Side chains at the interface of a minibinder and a DUF433 protein

The target is a DUF433 domain-containing protein from Actinomycetes: MTAAAIEPEPVPLTRDAAGRLVVIGTRVPLDTLVAAFERGDSPEAIHESYPTVSLGDIYAIFTYCVRHRDDVNAYLAGRAEERGAQRAEIETRFPPDGLRAKLLARPDA

The starting design is a 77-residue minibinder: MKLTDEEVQYLKIQAEPESDISVYSLEELQEAIEKAWDAYKKGPEAYEEALERLEEEYPDGGKNLVEAVRKVIAELQ

Predicted complex (target, then binder):
């Protein structure tokens, strides 16, 4: 029965221009969805927050993350390391309250 | 006001970790913050209208974007 055939489906992830894994056809990063999963958001709640990502893709990505936990964790750790280095560099240039004070001192255009 | 890419990145970092501002480019974040700040200077009605428009303009994570923008504007006060 052709209607009863169950076909394998690929995980709907691709790399964007910055090298981040994103949901195919959207700009929503894997990092974003994993963070929501870790907070305990349901796939339905995630879909409401990120409507360009189909509910089916959210479930597919969650299943992939569960089945490939070590690989996903390694990817996210690398992403977190990059963010941490960027954060440290930025915070060296903008000490506490420095940016706020600088912006508040600007004249209106 | 015009923000540099570095200033936007700093404000993005301050608005995380619970914000999904990372869906958007630095250029989009800069534009959103500038629109909100310009409206904030006009008054509270204009500000809330601008935030409502931002949420409609940015469907993925729009509520989180608006929340992050509110935090940024609050830091500018």
């Amino acid at each position: 029965m052709t209607a009863a055939a169950i076909e394998p489906e690929p995980v709907p992830l691709t790399r964007d221009a910055a090298g981040r894994l994103v949901v195919i056809g959207t700009r929503v990063p894997l990092d974003t969805l994993v963070a929501a999963f870790e907070r305990g958001d349901s796939p339905e709640a995630i879909h409401e927050s990120y409507p360009t990502v189909s509910l089916g893709d959210i479930y597919a990505i969650f299943t992939y993350c569960v089945r490939h936990r070590d690989d996903v964790n390694a990817y996210l750790a690398g992403r977190a390391e990059e963010r941490g280095a960027q954060r440290a560099e930025i915070e060296t240039r903008f000490p506490p309250d420095g940016l706020r004070a600088k912006l508040l001192a600007r004249p209106d255009a | 006001m015009k923000l540099t890419d570095e200033e936007v990145q700093y404000l993005k970092i301050q608005a995380e970790p619970e914000s999904d501002i990372s869906v958007y480019s630095l250029e989009e974040l800069q534009e959103a913050i500038e629109k909100a700040w310009d409206a904030y200077k006009k008054g509270p009605e204009a500000y809330e209208e601008a935030l409502e428009r931002l949420e409609e303009e940015y469907p993925d994570g729009g509520k989180n974007l608006v929340e992050a923008v509110r935090k940024v504007i609050a830091e500018l006060q």

The site has two parts. On one side, the binder's N-terminal stretch, first helix and C-terminal end meet a largely helical target surface, where Ile90, Phe94, Leu99 and Leu103 lie among arginines. On the other, binder loops meet the target's Arg20, Arg27, Val28, Thr32 and the segment from Ser49 to Thr52.

Every structure and binding change described here is a computational prediction, not an observation. Each step ranks a variant against the working design, the best one so far.

With Y24F/E75L, the binder's predicted hold on the target tightens. Loop position 24 loses a hydroxyl and position 75, in helix 4, loses its charge, yet both before and after they only graze target Arg27 and Arg100, respectively. Binder Met1 newly rests on target Leu103, but the contacts do not single out either mutation. Both enter the working design.

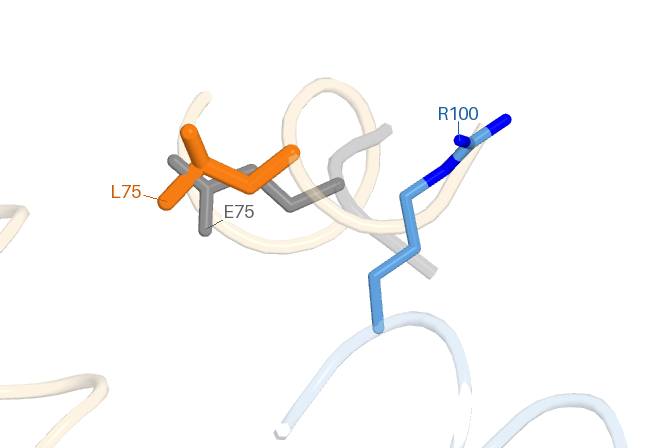
E75L beside target Arg100, with the old side chain gray, the new one orange and the target residue blue. Each close-up shows one of several predicted models, with close polar atoms joined by dashes; only those that persist from model to model count as bonds in the text.

According to the prediction, the Y10F/V23G/P59G/Q77A variant binds far worse than the working design. Previously, binder Tyr10, in helix 1, lay against target Ile90, Phe94 and Leu99, and binder loop residue Val23 against target Arg27 and Val28. Binder Pro59 made only glancing contact, and Gln77 bonded through its backbone to target Arg100. The variant cannot be placed reliably on the target, and this step isolates no single mutation.

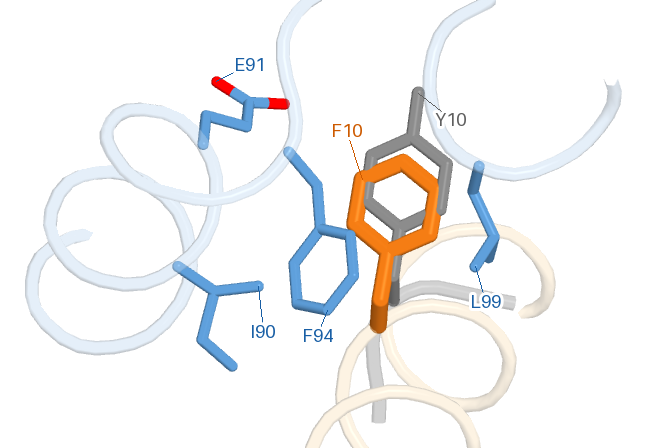
Y10F with target Ile90, Glu91, Phe94 and Leu99.

Judged against the working design, the V23I/K41Q variant's modelled hold is neither noticeably firmer nor looser. Isoleucine, branched like valine, keeps the contacts with target Arg27 and Val28. Glutamine at position 41, in helix 2, gives up a salt bridge to target Asp108. Either both changes matter little or they offset each other, and neither is kept.

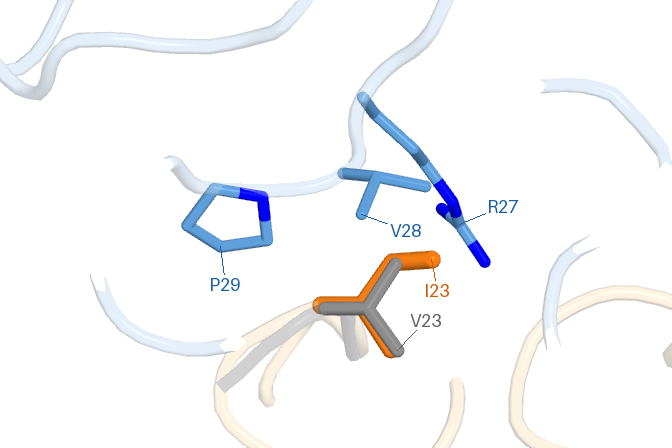
V23I with target Arg27, Val28 and Pro29.

In predicted binding, the E7I/I13T/D60F/L75Y variant is severely impaired. It removes binder Glu7, in helix 1, which paired with target Lys102 and Arg106, and binder loop residue Asp60, which hydrogen-bonded to target Thr52. It also shrinks binder Ile13 beside target Arg87 and Ile90, and enlarges the binder's peripheral Leu75. Lost polar bonds are a plausible cause, but there is no trustworthy model of this complex to check.

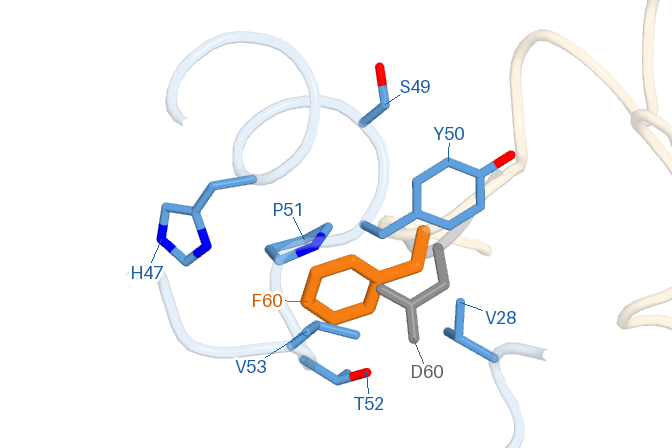
D60F, with the variant laid onto the earlier design's pose, among target Val28, Tyr50, Thr52 and their neighbours.

With L76E, the computed hold loosens sharply. Binder Leu76, in helix 4, sat against target Leu103, whereas glutamate finds no stable partner. Binder Glu7 also leaves target Phe94, and new contacts from binder Val23 and Leu75 do not compensate. A charge is probably costly beside this nonpolar patch.

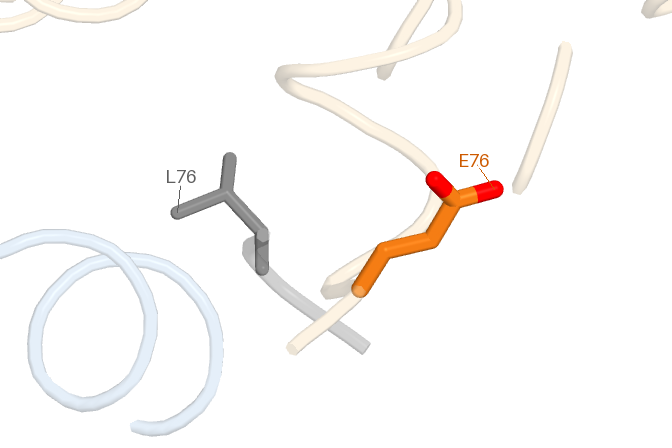
L76E, with the old binder laid onto the new pose and no target residue near enough to draw.

The prediction has the I13L variant binding worse than the working design. Both isomers, in helix 1, touch target Arg87 and Ile90 and make a backbone hydrogen bond to that arginine. The contacts do not explain the loss, though isoleucine's branching may fit more closely.

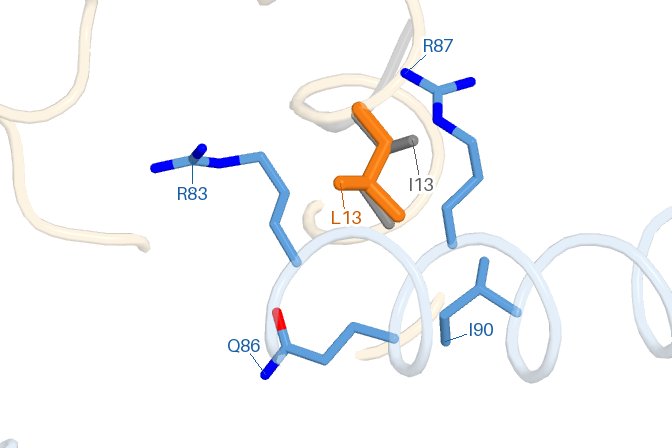
I13L with target Arg83, Gln86, Arg87 and Ile90.

Next to the working design, the A36G variant's expected hold is about the same. Neither alanine nor glycine at this helix 2 position has lasting contact with the target. The working design keeps alanine.

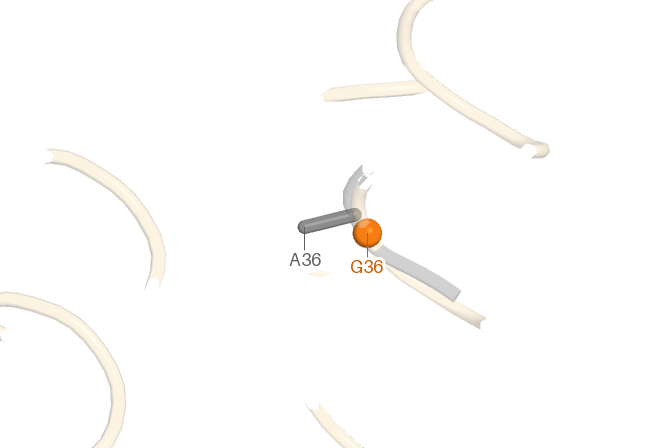
A36G, with no target residue near enough to draw.

Modelled binding is greatly impaired in the L3Y variant. In the N-terminal loop, tyrosine keeps leucine's contact with target Leu103 and adds target Arg106. However, binder Glu7 and Leu11 shift from target Leu99 to Leu103, which binder Met1 no longer touches. The larger ring may push helix 1 out of its preferred seat.

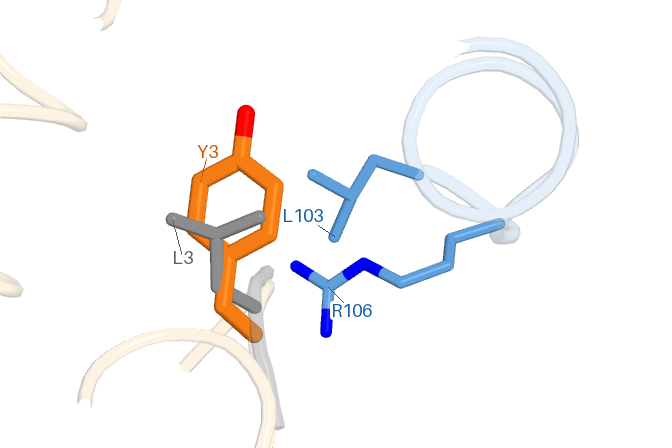
L3Y with target Leu103 and Arg106.

With K12L, the predicted hold tightens. Neither side chain at this helix 1 position engages the target steadily, so the effect is presumably indirect, perhaps through helix stability. Binder Met1 and Lys2 gain backbone hydrogen bonds to target Asp108, and Met1 reaches target Ala109, while binder Glu7 and Ile13 lose some contacts. The mutation is carried forward.

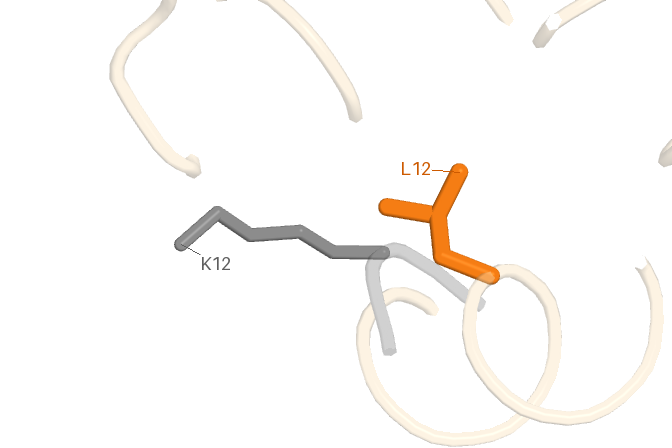
K12L, with no target residue near enough to draw.

According to the prediction, the V23G variant binds far worse than the working design. Valine nestled against target Arg27, Val28 and Pro29, with a backbone hydrogen bond to the arginine, while glycine only skims the surface. Removing the side chain probably leaves a gap and makes the loop more mobile.

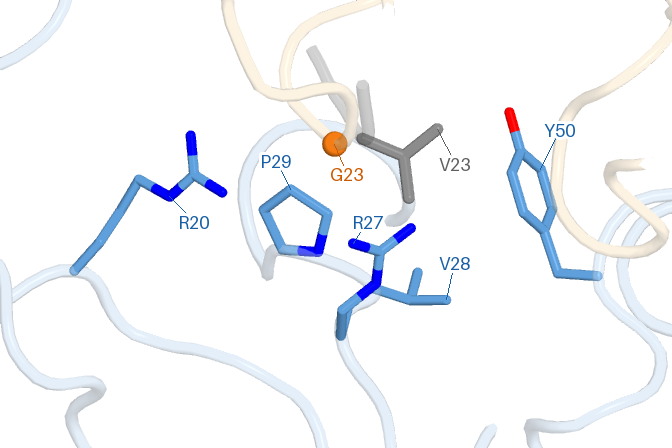
V23G with target Arg20, Arg27, Val28, Pro29 and Tyr50.

Judged against the working design, the S19G/E28D/P59V/L75R variant's computed hold is firmer. Binder loop position 19 still has no regular partner, and Asp28, in helix 2, preserves glutamate's salt bridge to target Arg27. Binder loop position 59 brushes target Ser49, Pro51 and now Thr52, while position 75 loses a backbone hydrogen bond to target Arg100. Binder Glu7 regains target Leu99, but other contacts disappear, leaving no clear explanation. All four mutations are carried forward.

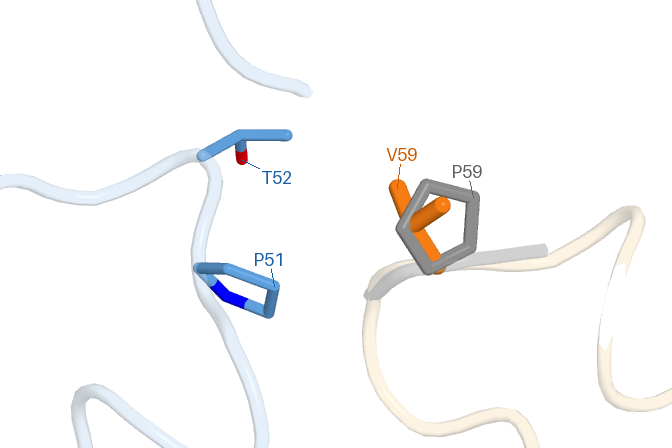
P59V with target Pro51 and Thr52.

Predicted binding is badly impaired in the Y10Q/D20A variant. Glutamine at position 10 still meets target Phe94 and Leu99 but loses Ile90, and its hydrogen bond moves from the backbone of target Pro95 to that of Phe94. Alanine at loop position 20 cannot make aspartate's hydrogen bond to target Thr32. Binder Glu6 also loses its salt bridge to target Arg93. Either mutation, or both, could be responsible.

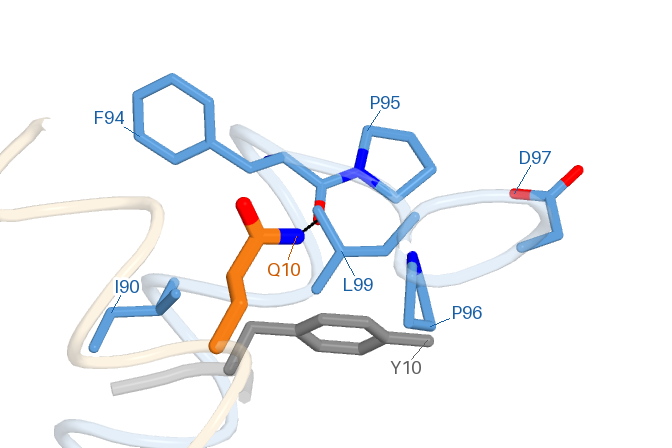
Y10Q with target Ile90, Phe94, Pro95, Leu99 and their neighbours.

With S25Q, the modelled hold loosens. Serine in this loop hardly reached target Arg27, whereas the longer glutamine lies against it. The added contact does not explain the decline, and shows that more contact need not help.

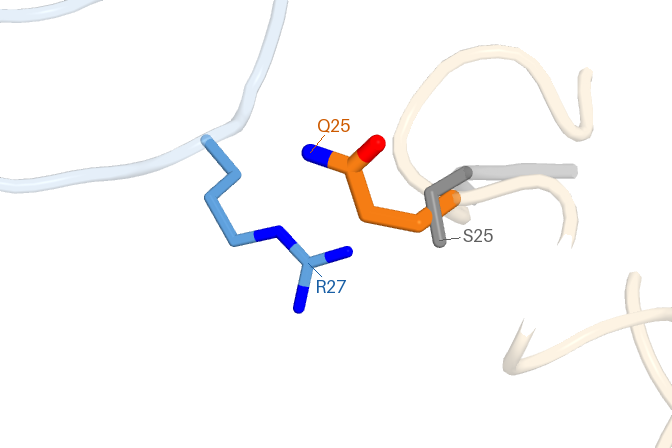
S25Q with target Arg27.

The K2Y variant is predicted to bind worse than the working design. In the N-terminal loop, tyrosine rests on target Leu103 and Arg106, and its backbone hydrogen bond switches from target Arg106 to Lys102. Binder Met1 loses target Leu103, and binder Glu7 loses its salt bridge to target Arg106, which now lies near the like-charged binder Lys41. The ring seems to displace more useful interactions than it adds.

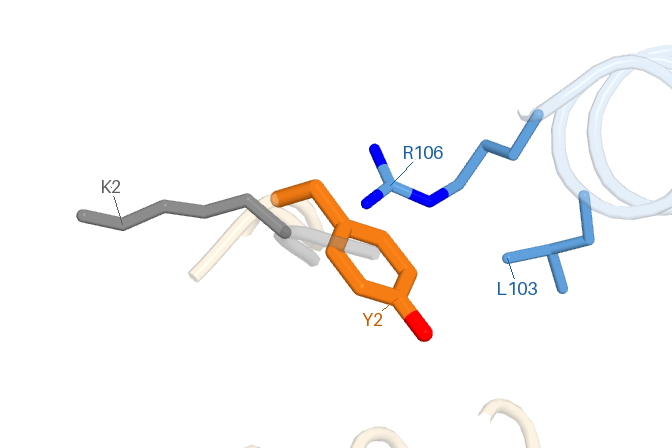
K2Y with target Leu103 and Arg106.

Compared with the working design, the D20M variant's expected hold is much looser. Methionine forfeits the hydrogen bond to target Thr32 and only grazes that residue, Ala35 and Tyr50. Binder Leu11, Val23 and Lys41 each lose a contact too. This suggests that nonpolar bulk cannot replace a short hydrogen-bond acceptor here.

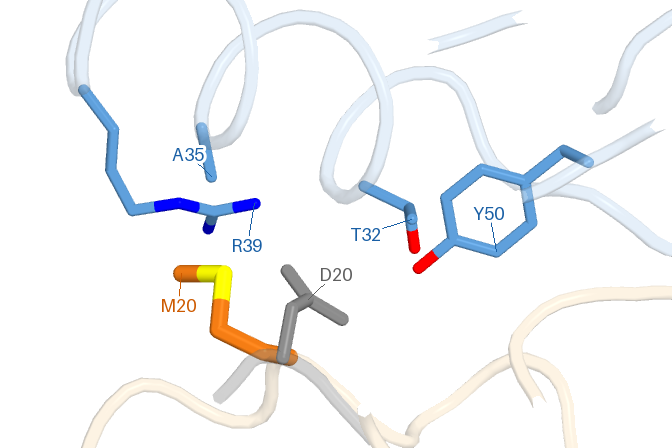
D20M with target Thr32, Ala35, Arg39 and Tyr50.

In computed binding, the S22G/V23F/Q30A/R75L variant is heavily impaired. Glycine at loop position 22 keeps the backbone bond to target Arg20 but loses serine's bond to target Thr32. Binder Phe23 keeps target Pro29 but trades Arg27 and Val28 for Tyr50, and binder Asp28 loses its salt bridge. Positions 30 and 75 have little or no contact either way, so the loop is the likelier cause, though unproven.

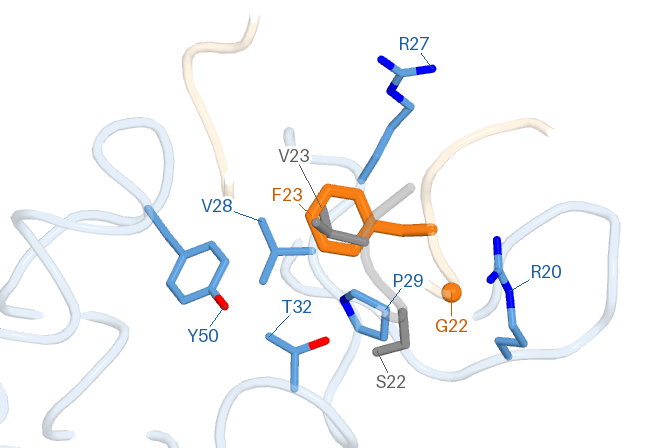
V23F and S22G with target Arg20, Arg27, Val28, Pro29, Thr32 and Tyr50.

With L3V/D60E, the predicted hold loosens drastically. Binder Leu3 rested on target Leu103, while binder Asp60 lay against target Val28 and Tyr50 and bonded to both backbone and side chain of target Thr52. Each mutation alters length by just one carbon, hinting that reach matters, but the variant's placement is too uncertain to say where.

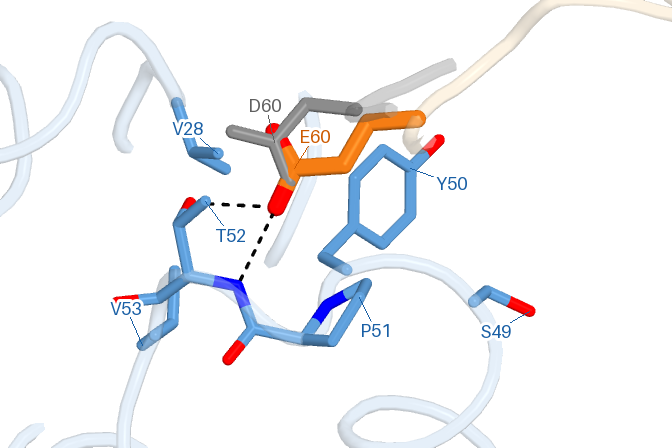
D60E with target Val28, Tyr50, Thr52 and their neighbours.

According to the prediction, the D20H variant binds far worse than the working design. Histidine hydrogen-bonds to target Arg39 instead of Thr32, and binder Asn64 gains a bond to target Tyr50. As with alanine and methionine, losing aspartate's link to Thr32 appears costly.

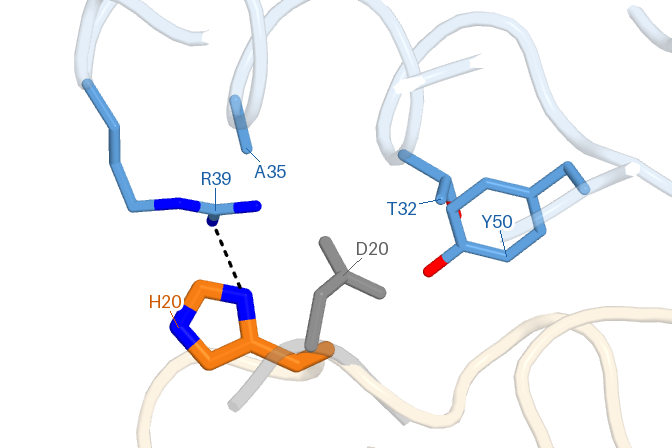
D20H with target Thr32, Ala35, Arg39 and Tyr50.

The best design of the series carries K12L/S19G/Y24F/E28D/P59V/E75R and is predicted, in a confidently modelled complex, to bind far better than the start: MKLTDEEVQYLLIQAEPEGDISVFSLEDLQEAIEKAWDAYKKGPEAYEEALERLEEEYVDGGKNLVEAVRKVIARLQ

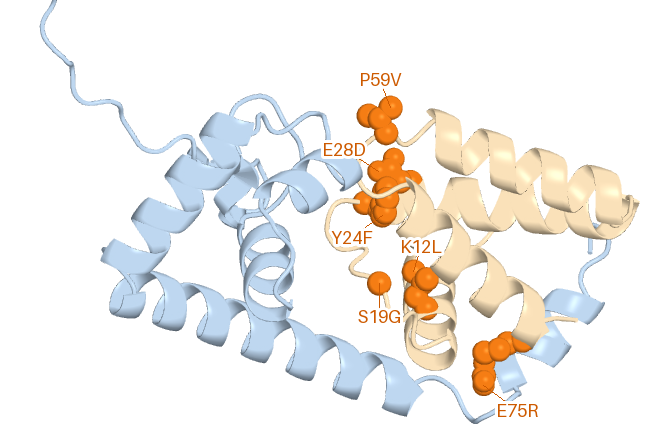
The final complex, with the target pale blue, the binder pale orange and side chains that differ from the start as orange spheres.

On the target's helical surface, the predictions favor nonpolar packing: binder Leu3 on target Leu103, binder Tyr10 across target Ile90, Phe94 and Leu99, binder Ile13 beside target Ile90, and leucine over glutamate at binder position 76. Binder Glu6, Glu7 and Glu16 pair with the surrounding arginines, although their contributions, like that of Tyr10, are not isolated. Tyrosine at binder position 2 or 3 is disfavored, as is leucine at 13.

At the loops, the predictions favor short polar side chains, with binder Asp20 bonding to target Thr32 and, less certainly, binder Ser22 and Asp60 bonding to target Thr32 and Thr52, respectively. Binder position 23 suits a branched nonpolar residue, valine or probably isoleucine. The changes to avoid are glycine there, glutamine at 25, and methionine or histidine at 20. The predicted gains come from mutations at the rim or away from the interface that leave these central side chains intact.